Scientist: The target is a BON domain-containing protein from Curtobacterium, possibly just one domain of it. The site consists mostly of strands and adjoining loops.

The target sequence is MDTRAPHHEAPSTVRGRLLQAWSAERSLDASTLDATVRDGRVVLTGDVGCHSDRVTAVGLAEQAAPGLAVENRIVVRGYDCDPDETDAAVTARVTNGITLAVPTAAVAPRVLDHVVTLSGAVGSDADRRSVHAAAARCPGVHFVVDLLVVT

The starting minibinder, 92 residues long, is RVRFNVSEEELERARREGASVTVTVDGETFTFKGVADPEAVINAFAAMASYLGISPSRITVELGPDPDVDQEAVARSVQEAIRRLRRRYRRR

How do they meet?

Colleague: All structures and binding effects here are computed, with no binder made or assayed. Binder helix 2 rests against target Phe143 and Leu147, while helix 3 lies across target Arg110, Leu112, Val115, Val145 and Leu147.

Scientist: Ala47, in helix 2, only grazes target Phe143. What does Ala47Asn do?

Colleague: The predicted effect is positive, and this variant becomes the incumbent, the design that further mutations build on. Asn47 meets target Val55 and hydrogen-bonds to Thr56. Its amide probably helps by reaching a polar partner that alanine cannot use.

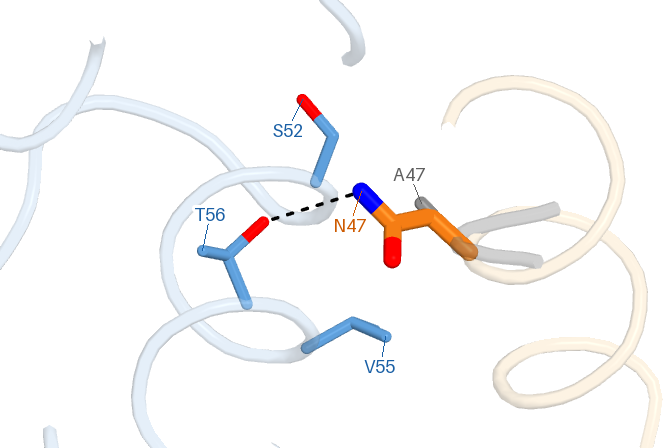
Ala47Asn near target Ser52, Val55 and Thr56, with the old side chain gray, the new one orange and target residues blue. These views use one predicted model apiece and draw its polar contacts as dashes; the description keeps to bonds found in a majority of the models.

Scientist: What about Val41Ile and Ser50Pro in helix 2, with Glu72Asp and Arg76Glu in helix 3? Val41 and Ser50 brush target Leu147 and Val55, respectively. Glu72 forms a salt bridge with target Arg110, which Arg76 also touches.

Colleague: That variant ranks lower. Ile41 and Pro50 have no lasting contacts, and both new acids only skim Arg110. Aspartate may be too short for the bridge, and proline may strain the helix, but neither effect is isolated.

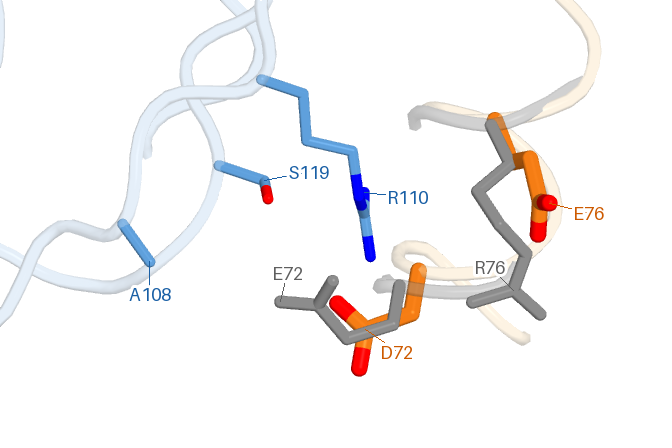
Glu72Asp and Arg76Glu near target Ala108, Arg110 and Ser119.

Scientist: Take Val41Pro, Met48Thr, Tyr51Glu and Arg83Ile. Val41 is near target Leu147, Met48 and Tyr51 cover target Phe143, and Arg83 meets target Leu112. Tyr51 also touches the target's His51.

Colleague: It is predicted to bind far worse. Thr48 and Glu51 still reach Phe143, and Ile83 meets target Leu112 and Val115, but the binder shifts and its Arg86 lets go of target Asp113 and Val115. A helical proline and more polar neighbours for Phe143 are both plausible causes.

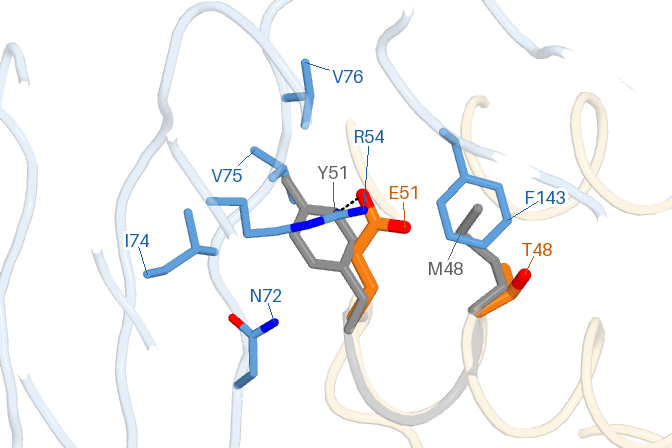
Tyr51Glu and Met48Thr, with target residues including Arg54 and Phe143.

Scientist: And Arg1Lys, Tyr51Phe, Gln71Asn and Val78Ala? Arg1, in a loop, has no regular partner. On the target, Tyr51 touches His51 and Phe143, Gln71 touches Val149, and Val78 touches Leu147.

Colleague: The calculation disfavors the set. Phe51 sits against target Val55 and Phe143, but Asn71 loses contact and Ala78 hardly reaches Leu147. Shortening those helix 3 side chains may loosen the fit.

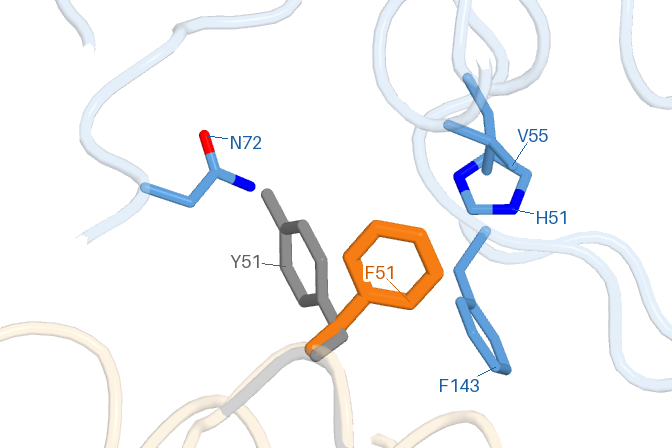
Tyr51Phe among target His51, Val55, Asn72 and Phe143.

Scientist: What if Val78Pro alone replaces that valine against target Leu147?

Colleague: The predicted effect is strongly negative, and no reliable bound arrangement emerges. Proline lacks the backbone hydrogen needed for helical hydrogen bonding, so it likely disrupts helix 3 within the interface.

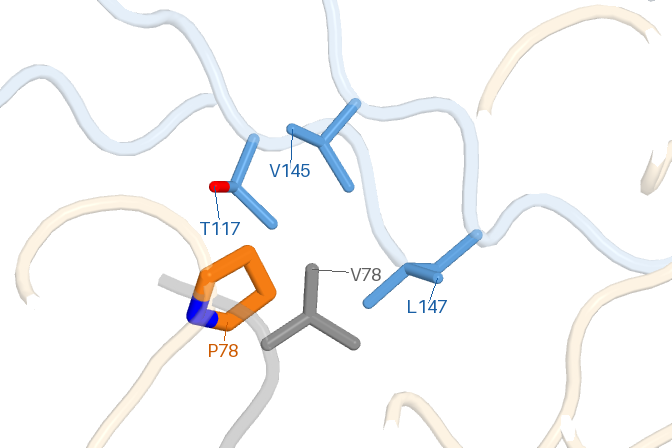
Val78Pro with target Thr117, Val145 and Leu147.

Scientist: Consider Asn47Ser, Asp70Ser, Val74Phe and Gln79Ala. Asn47 engages target Val55 and Thr56, while loop residue Asp70 and helix 3's Val74 have no stable contacts. Gln79 hydrogen-bonds to the backbone of target Arg110 and touches Leu112.

Colleague: This ranks far lower, with a placement too uncertain to interpret. Removing the hydrogen-bonding amides could be responsible, though the bulky phenylalanine might contribute too.

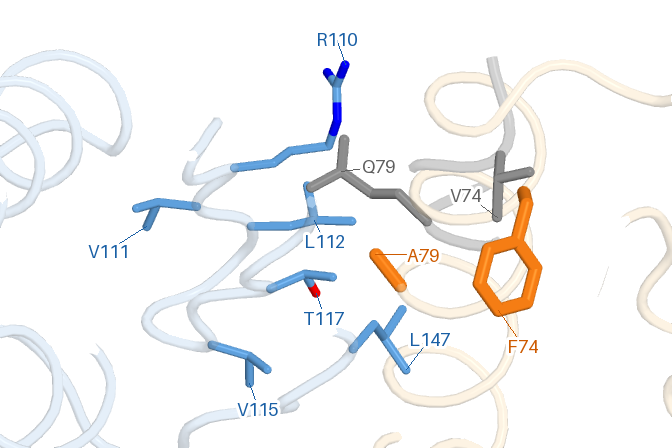
Gln79Ala and Val74Phe, with target residues including Arg110, Leu112 and Leu147.

Scientist: How about Asp37Arg, Ala40Arg, Gln71Glu and Glu80Asp? Loop residue Asp37 lightly contacts target Arg26, Arg128, Leu148 and Val149. Ala40 sits on target Leu147, Gln71 meets Val149, and Glu80 grazes Leu112.

Colleague: Predicted binding is much worse, again without a dependable pose. The new arginines may be repelled by the target's arginines, but the mutations cannot be judged separately.

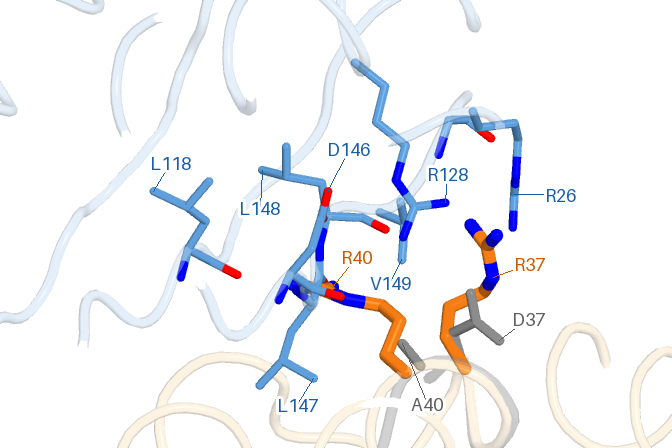
Ala40Arg and Asp37Arg overlaid on the earlier pose, near target Arg26, Arg128 and Leu147.

Scientist: Glu72Arg reverses the charge that pairs with target Arg110. What happens?

Colleague: The modelled interaction gets much weaker. Arg72 finds no steady partner, and replacing attraction with likely repulsion would explain the drop.

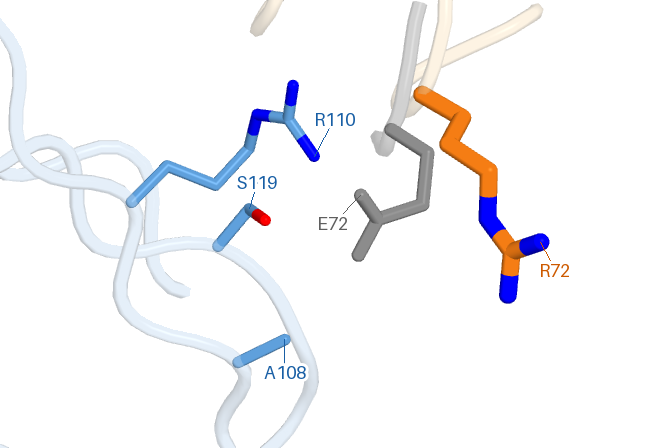
Glu72Arg with target Ala108, Arg110 and Ser119.

Scientist: Gln79Glu changes the helix 3 amide that bonds to target Arg110's backbone and lies against Leu112. How does it fare?

Colleague: It ranks below the incumbent. Glu79 forms a salt bridge with Arg110, but the backbone bond and Leu112 contact disappear. The pose moves, and binder Glu72 and Arg76 lose their hold on Arg110. A charged carboxylate cannot donate a hydrogen bond as the amide can, and it may also compete with Glu72.

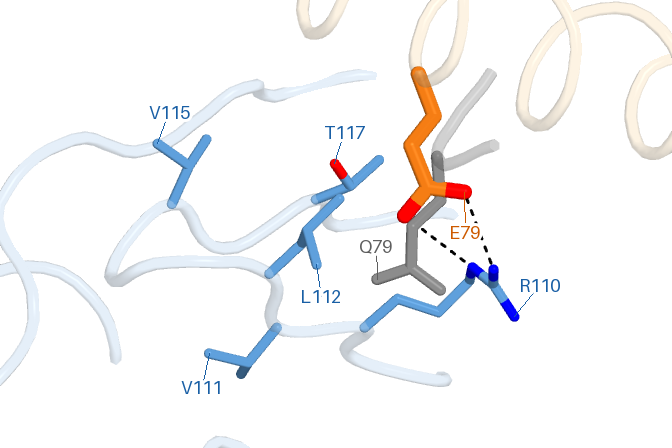
Gln79Glu, with target residues including Arg110, Leu112 and Thr117.

Scientist: Met48 leans on target Phe143 from helix 2. What does Met48Phe give?

Colleague: A negative predicted effect. Phe48 touches the same residue, so the contacts don't explain it. Perhaps flexible methionine fits more easily than a rigid ring.

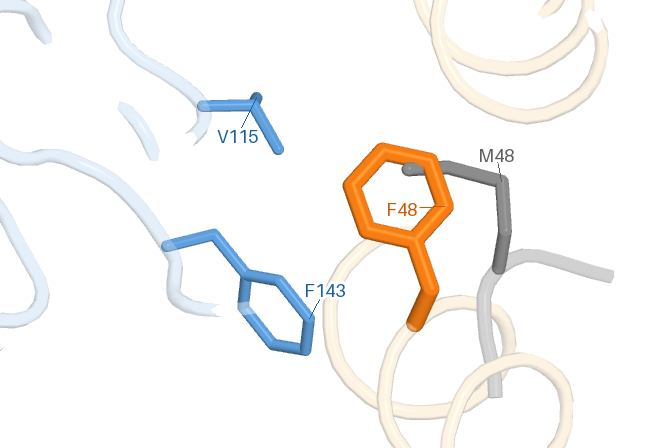
Met48Phe beside target Val115 and Phe143.

Scientist: Suppose Arg1Trp, Ala40Lys, Glu72Ser and Arg76Met come together. Arg1 is unengaged, Ala40 meets target Leu147, and Glu72 and Arg76 contact target Arg110.

Colleague: The variant is predicted to bind worse. Trp1 gains hydrogen bonds involving backbone atoms with target Gly59 and Gln63, and Met76 stays against Arg110. However, Ser72 makes no bridge, and Lys40, still on Leu147, brings positive charge near target Arg128. Those electrostatic costs may outweigh the gains.

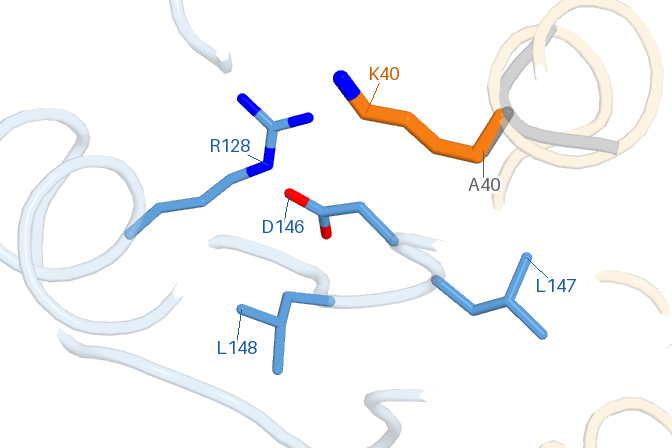
Ala40Lys near target Arg128, Asp146, Leu147 and Leu148.

Scientist: And Ala40Leu alone, at that same contact with target Leu147?

Colleague: It is disfavored by the calculation. Leu40 keeps the contact, but binder Tyr51 trades target His51 for Arg54, and binder Gln79 stops packing against target Arg110. Every variant with a larger residue at position 40 ranks lower, which suggests limited room.

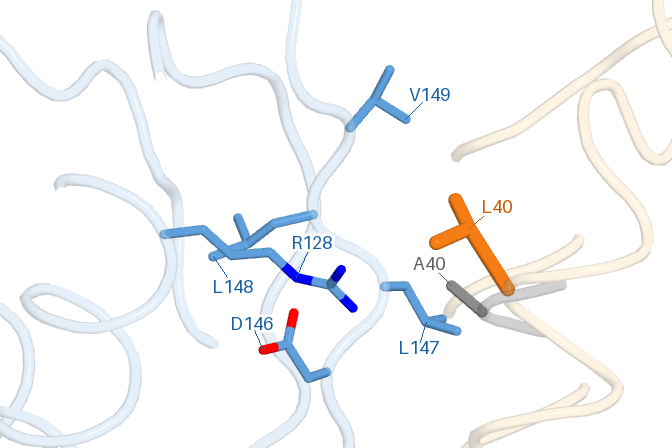
Ala40Leu, with target residues including Arg128 and Leu147.

Scientist: Arg86, in helix 3, rests on target Val115 and holds Asp113 through a salt bridge and a hydrogen bond to its backbone. What about Arg86Trp?

Colleague: The modelled interaction weakens. The binder repositions, with Trp86 against target His142 and Phe143. That aromatic packing apparently cannot replace arginine's charge pairing and hydrogen bond.

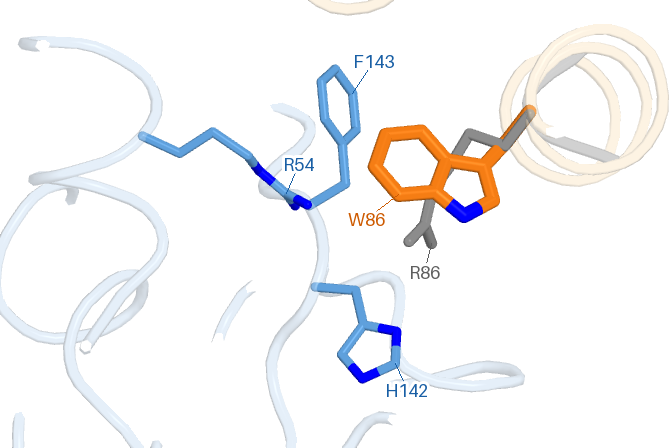
Arg86Trp with target Arg54, His142 and Phe143.

Scientist: One helical turn away, Arg83 lies against target Leu112. How does Arg83His compare?

Colleague: It is predicted to bind better, so His83 joins Asn47 in the incumbent. Histidine touches the same leucine, leaving no clear explanation in the contacts. A compact, mostly neutral ring may suit that nonpolar neighbour.

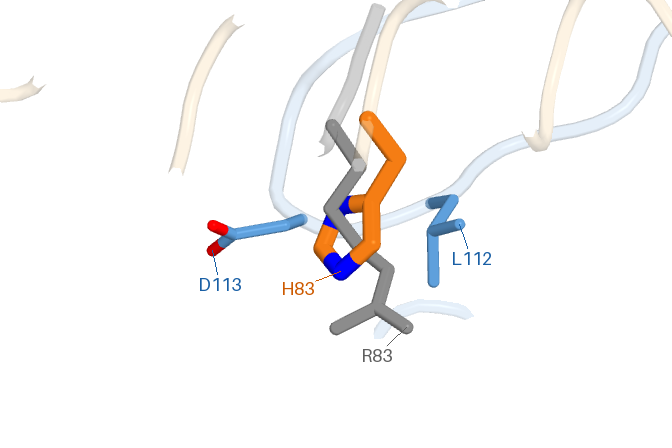
Arg83His beside target Leu112 and Asp113.

Scientist: Gln79 still bonds to target Arg110's backbone and touches Leu112. What does Gln79Met do?

Colleague: The variant ranks lower. Met79 nestles against both residues but cannot donate the hydrogen bond. Together with the glutamate result, this suggests that the amide matters more than simply filling the space.

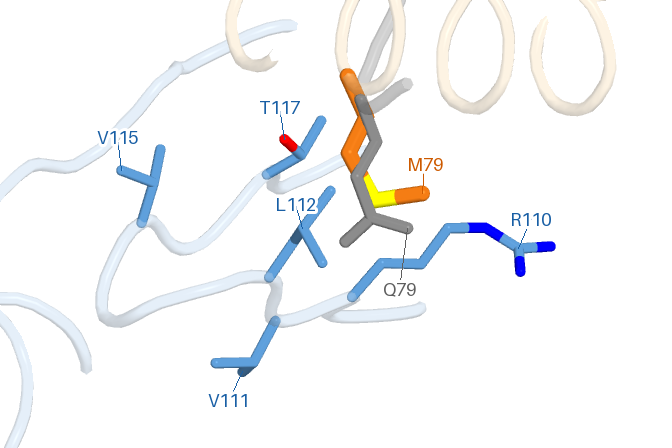
Gln79Met, with target residues including Arg110, Leu112 and Thr117.

Scientist: Take Asn5Gly and Ala36Pro, both in loops, with Tyr51Phe and Gln71Met. Asn5 has no regular partner, Ala36 and Gln71 only brush target Val149 in this incumbent, and Tyr51 touches target His51 and Phe143.

Colleague: The calculation favors it, and all four mutations enter the incumbent. Pro36 and Met71 settle against Val149, Met71 also reaches target Gly120, Phe51 keeps Phe143, and Gly5 stays unengaged. The pose shifts, costing binder Glu72 its salt bridge and Asn47 a contact with Phe143. Added nonpolar packing around Val149 may compensate, but no mutation can take individual credit. Tyr51Phe also appears in a disfavored set.

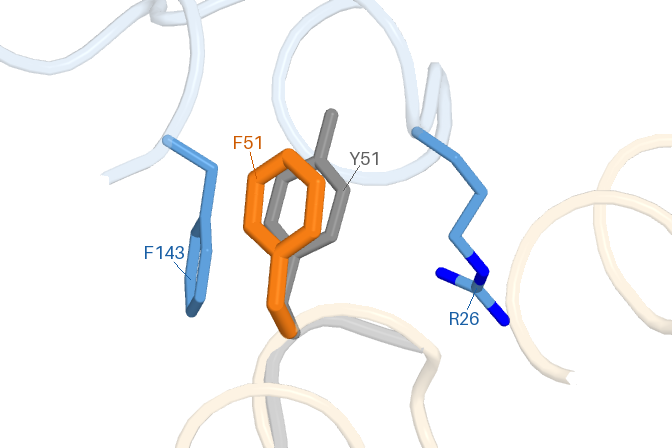
Tyr51Phe with target Arg26 and Phe143.

Scientist: Which design comes out best overall?

Colleague: That one, which ranks far higher than the start and has a confidently predicted interface. It carries Asn5Gly, Ala36Pro, Ala47Asn, Tyr51Phe, Gln71Met and Arg83His.

Its sequence is RVRFGVSEEELERARREGASVTVTVDGETFTFKGVPDPEAVINAFANMASFLGISPSRITVELGPDPDVDMEAVARSVQEAIHRLRRRYRRR

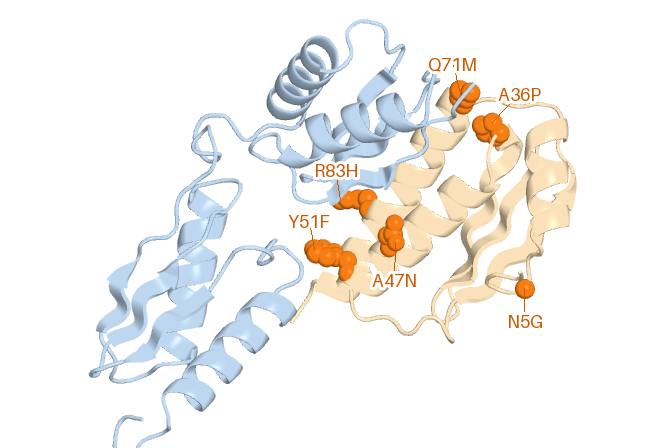
The final complex, with the target pale blue, the binder pale orange and side chains that differ from the start as orange spheres.

Scientist: So what does this target want from a binder?

Colleague: The predictions favor closely fitted nonpolar side chains over its hydrophobic surface. That means a small Ala40 and Val78 on target Leu147, flexible Met48 and an aromatic residue 51 on target Phe143, and Ile82 on target Val145. Pro36 and Met71 extend the cover to target Val149, though they are supported only as part of a group.

They also favor particular polar groups: Gln79's amide for the backbone of target Arg110, and Arg86's positive charge for target Asp113, which binder Arg90 also pairs with in the final model. Asn47 and His83 are each favored as single mutations, although Asn47 is not among the final design's main contacts.

The calculations argue against proline in the contacting helices, bulk at position 40, phenylalanine at 48, and trading the hydrogen bonds at 79 or 86 for packing alone. Arginine at 72 is strongly disfavored, even though the best design manages without Glu72's salt bridge.